# A nanobody against pyruvate carboxylase subunit B

The target, from Archaeoglobales pyruvate carboxylase subunit B: MKLKDEIIKALEDFFRSAKDYRRVQWELDNIIYPYIGNYIANGYLTKEEGKEIFEFCEKKLKELKNQGVQPSSS

The starting nanobody: QVQLVESGGGVVQPGRSLRLSCAASGFDLEYFSTGWYRQAPGKQRELVARIAAFTNRKNYADSVKGRFTISRDNSKNTMYLQMNSLKPEDTAVYYCAALVPPGGSPSGDHWGQGTQVTVSS

The site is helical, with the target's aromatic Y33, Y35 and F54 accompanied by acidic D29, E55 and E58 and basic K47 and K51. Numbering runs sequentially along each chain, without an antibody scheme. All structures and binding effects here are computed estimates that experiments would have to confirm. Each trial mutates the incumbent, the best design so far.

## The charged contacts of CDR1 and CDR2

Trial 1, D28R + R57M, is a far poorer predicted binder. In the incumbent, CDR1's D28 forms a salt bridge with target K47, while CDR2's R57 lies against target Q25 and pairs with D29 and E58. The variant has no reliable pose, plausibly because it reverses one complementary charge and removes the other.

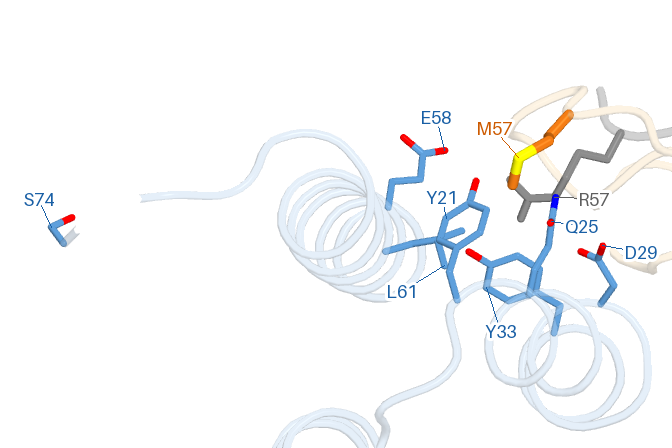
R57M near target Q25, D29 and E58, with the old side chain gray, the new one orange and target residues blue. Here and below, any dashes link polar atoms that lie close in one sampled model; a bond that most other predictions lack is treated as absent in the text.

Trial 2 puts E30R + Y31P into CDR1 and also gives a much poorer predicted binder. Binder E30 has no persistent contact, but Y31 rests against target K47. Proline removes that ring and may distort the loop, though the variant's placement is too uncertain to tell.

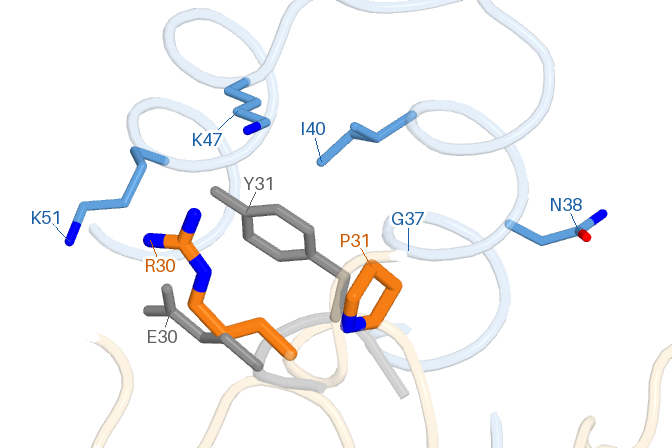
E30R + Y31P laid onto the incumbent's pose, near target I40, K47 and K51.

With D28E + S105N, trial 3 is about as good a predicted binder as the incumbent, which stays. The longer glutamate keeps the salt bridge to target K47, and CDR3 position 105 loses only a glancing contact with target N38. Either acid seems to serve at position 28.

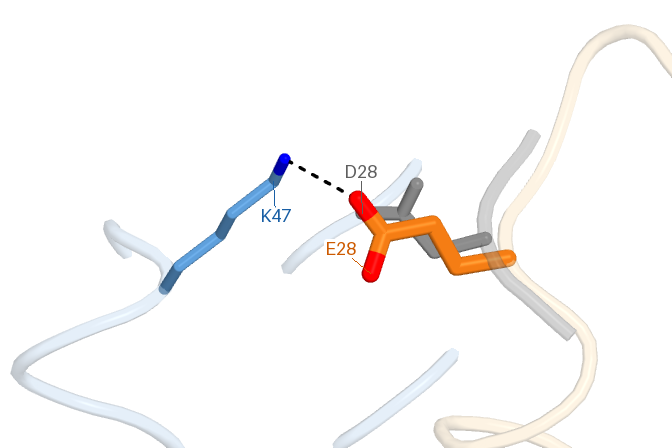
D28E beside target K47.

Trial 4, R57Y + G103V, yields a far poorer predicted binder that cannot be placed with confidence. Tyrosine lacks the charge that binder R57 offers the target's acids. Valine may also constrain CDR3, where G103 only grazes target Y35.

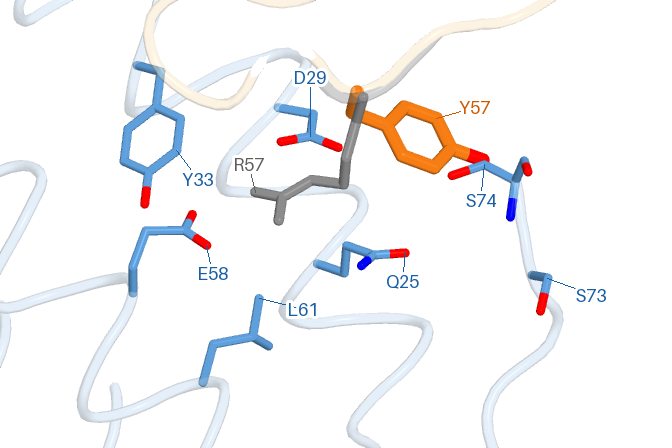
R57Y laid onto the incumbent's pose, near target Q25, D29 and E58.

Y31M + R57E makes trial 5 a much poorer predicted binder, again without a dependable pose. Glutamate would face target D29 and E58, so repulsion is a reasonable guess, but the ring against target K47 disappears at the same time.

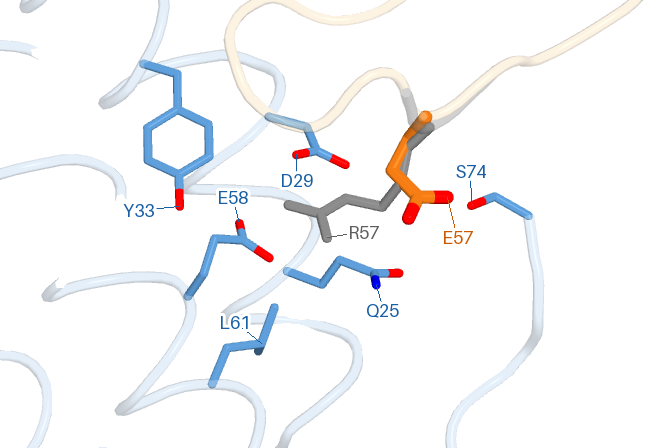
R57E overlaid on the incumbent's pose, with target D29 and E58.

## The surfaces around target F54 and N38

Trial 6, F54Y + P101L, is a better predicted binder and becomes the incumbent. Binder F54, in CDR2, sits among target Y33, I36, G37, I40 and F54. As tyrosine it lies against target K51, F54, E55 and E58 and hydrogen-bonds to E55. In CDR3, position 101 moves from target P34 and Y35 to Y35 and N38.

The pose shifts too. Binder Y31 gains target F54, binder F32 gains target G37, and binder T55 trades target F54 for E58. Binder A53 leaves target Y33, and P102 loses its backbone hydrogen bond to target Y35. A ring with a polar tip may suit this boundary between aromatic and acidic surface, but either mutation could drive the gain.

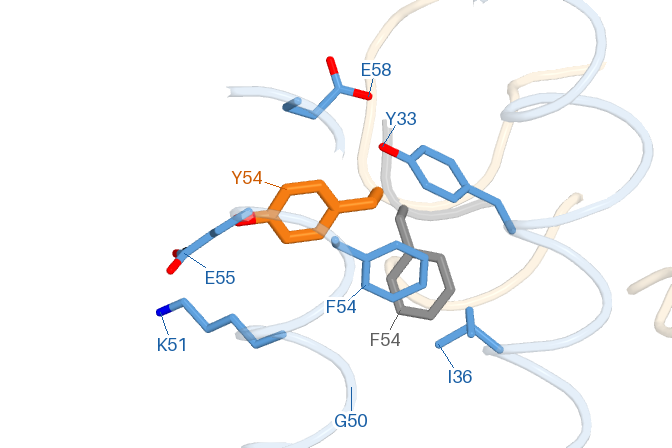
Binder F54Y with target Y33, K51, F54, E55 and E58.

In trial 7, Y54I + L101N gives a poorer predicted binder. Isoleucine retains only target F54, losing the hydrogen bond to E55, while asparagine leaves target Y35 and N38 and just brushes P34. Reduced packing in both loops is the likely cost.

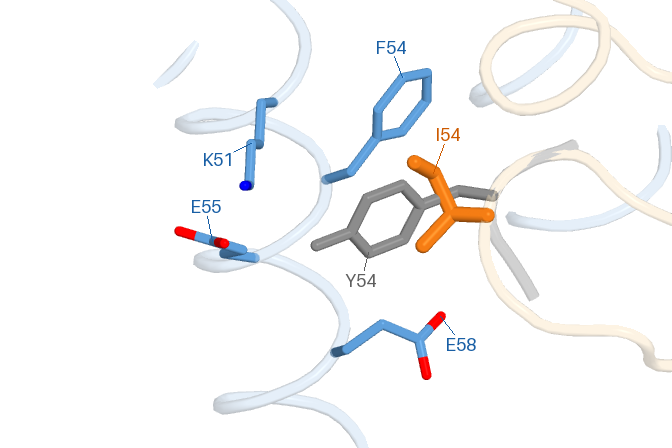
Y54I near target K51, F54, E55 and E58.

Trial 8 combines Y31G + R57F and is a far poorer predicted binder, with no trustworthy pose. Glycine removes the side chain lying across target I40, K47 and F54, and phenylalanine cannot replace arginine's salt bridges. Either loss could be responsible.

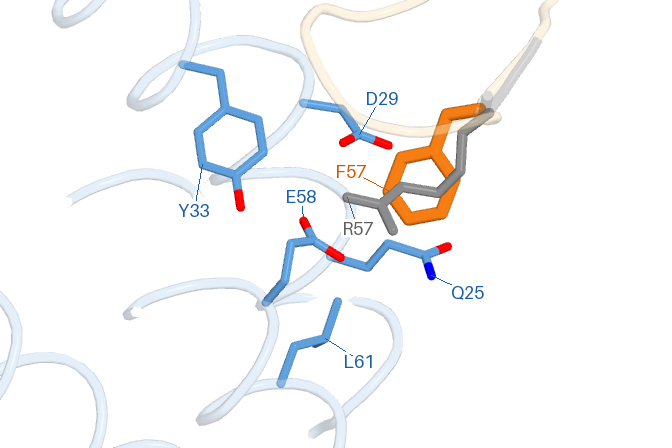
R57F laid onto the incumbent's pose, near target D29, Y33 and E58.

Y54R + L101R, trial 9, produces a much poorer predicted binder. Flexible cations replace the ring against target F54 and the leucine against target Y35 and N38. Although target E55 and E58 might seem inviting partners, no convincing pose emerges, perhaps because packing matters more here than charge.

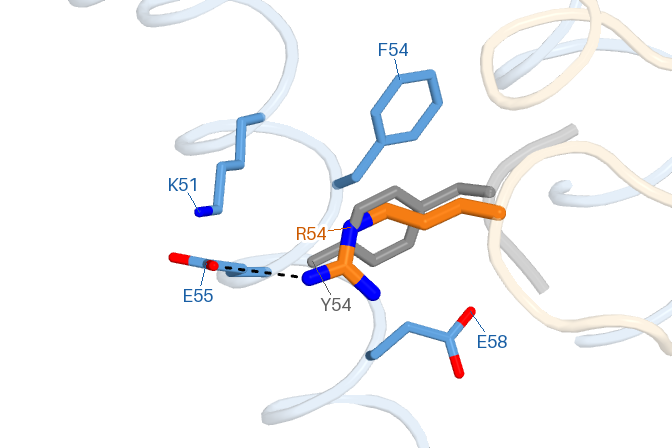
Y54R with target K51, F54, E55 and E58.

Trial 10, Y54D + V100F, is likewise a far poorer predicted binder whose placement is uncertain. Aspartate would bring negative charge toward target E55 and E58, while phenylalanine may crowd the spot where CDR3's V100 meets target N38.

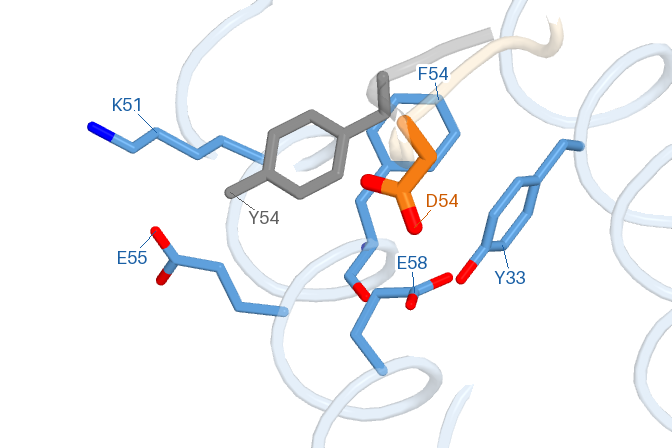
Y54D overlaid on the incumbent's pose, near target F54, E55 and E58.

T55W + V100L makes trial 11 a poorer predicted binder. Tryptophan keeps threonine's contacts with target Y33 and E58, adds F54 and E55, and hydrogen-bonds to E58 and the backbone of target F54. In CDR3, position 100 lets go of target N38, while binder L99 gains target P34. The lost contact may matter, but the contacts alone do not explain the decline.

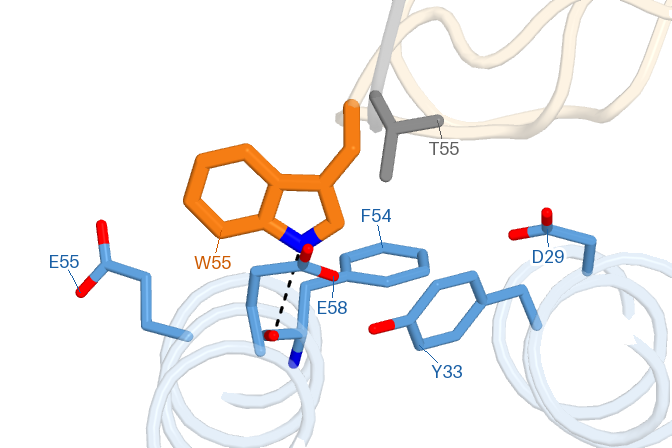
T55W among target Y33, F54, E55 and E58.

Trial 12 carries Y31R + Y54N and is a poorer predicted binder. The nanobody adopts a different pose, and both positions leave the patch around target F54. Binder R31 lies against target F14, pairs with E27, and hydrogen-bonds to S17 and the backbones of F14 and S17. Binder N54 also bonds to target S17. The move suggests that one or both tyrosines help hold the incumbent's orientation.

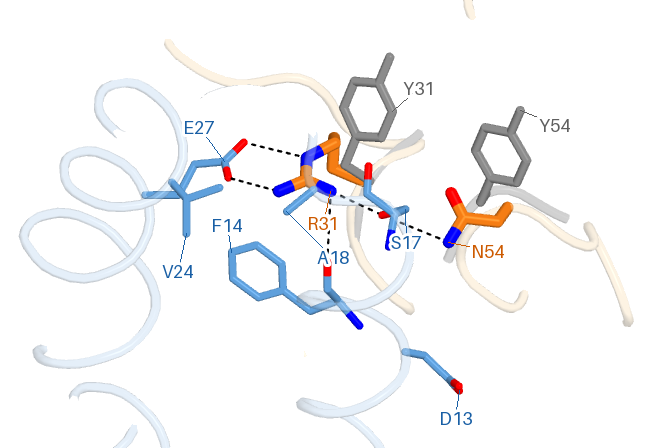
Y31R + Y54N near target F14, S17 and E27, with the old binder laid onto the new pose.

From Y54L + T55N, trial 13 gets a much poorer predicted binder with no reliable pose. Leucine cannot supply tyrosine's hydrogen bond to target E55, and asparagine may fit less well than threonine against target Y33 and E58.

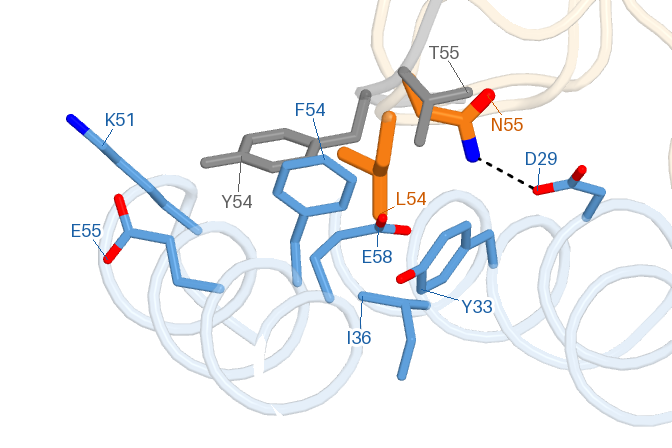
Y54L + T55N near target Y33, F54, E55 and E58.

Trial 14, F32H + Y54R, is a far poorer predicted binder and cannot be confidently positioned. Binder F32 covers the small target residues G37 and A41, a surface that may suit polar histidine less well. Position 54 also loses its ring again.

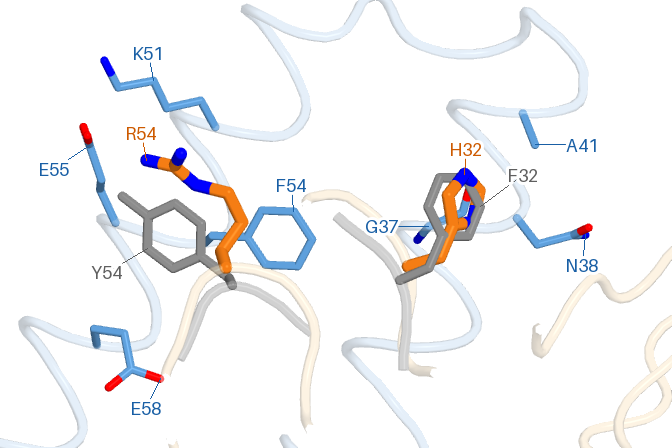
F32H + Y54R with target G37, A41, F54 and E55.

## The contacts at target K47 and D29

With Y31F + A52Y, trial 15 is a far better predicted binder, and both mutations pass into the incumbent. Binder F31 keeps target I40, K47 and F54 and adds K51. In CDR2, Y52 rests against target D29 as alanine does, while binder R50 loses its hydrogen bond to target N30. Phenylalanine may fit better among the lysines' aliphatic stems, and Y52 may cover more surface, but their contributions cannot be separated.

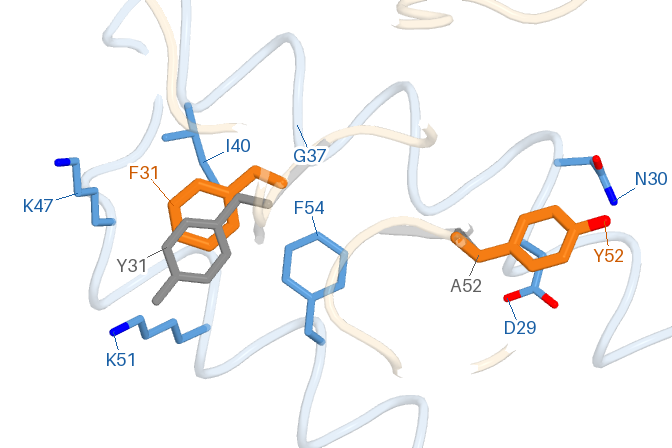
Y31F + A52Y with target D29, I40, K47, K51 and F54.

Trial 16, Y52A + T55A, gives a poorer predicted binder. Binder A52 still meets target D29, but A55 scarcely reaches threonine's partner, target E58. Smaller side chains probably fill this region less well, though the paired change leaves the value of Y52 alone unresolved.

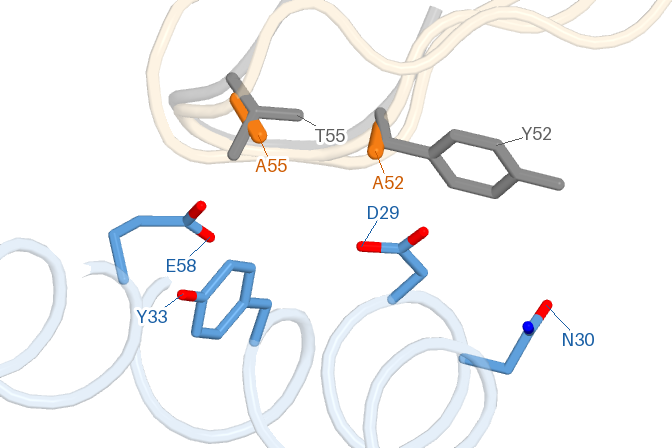
Y52A + T55A near target D29 and E58.

## The interface as a whole

The best design is that of trial 15, carrying Y31F + A52Y + F54Y + P101L. It is a far better predicted binder than the start, with an interface modelled at moderate confidence.

Its sequence: QVQLVESGGGVVQPGRSLRLSCAASGFDLEFFSTGWYRQAPGKQRELVARIYAYTNRKNYADSVKGRFTISRDNSKNTMYLQMNSLKPEDTAVYYCAALVLPGGSPSGDHWGQGTQVTVSS

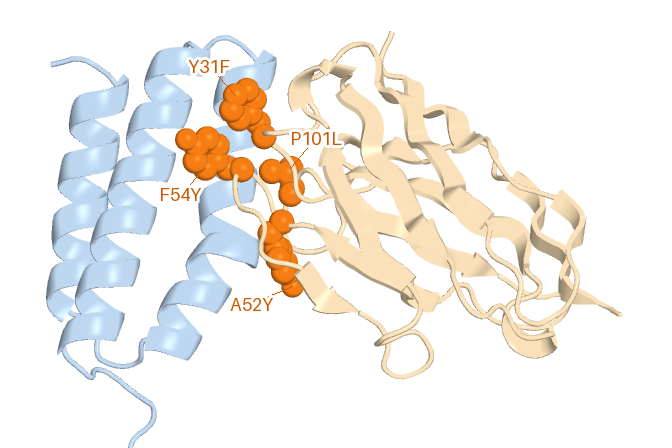
The final complex, with the target pale blue, the binder pale orange and side chains that differ from the start as orange spheres.

Because every trial pairs its mutations, preferences at single positions remain inferences. The predictions favor complementary charges: an acid at binder position 28 for target K47, and arginine at 57 for target D29 and E58. They also favor aromatic packing, with binder F31 against target I40, F54 and the lysines, binder F32 over target G37 and A41, and binder Y54 against target F54 with a hydrogen bond to E55. Binder Y52 and T55 cover target D29 and E58, while nonpolar V100, L101 and P102 in CDR3 meet target N38 and Y35.

The predictions disfavor variants that replace binder R57, reverse the charge at 28, or put a nonaromatic residue at 31 or 54. Variants with a larger side chain at 100, or a polar one at 32 or 101, also fare worse.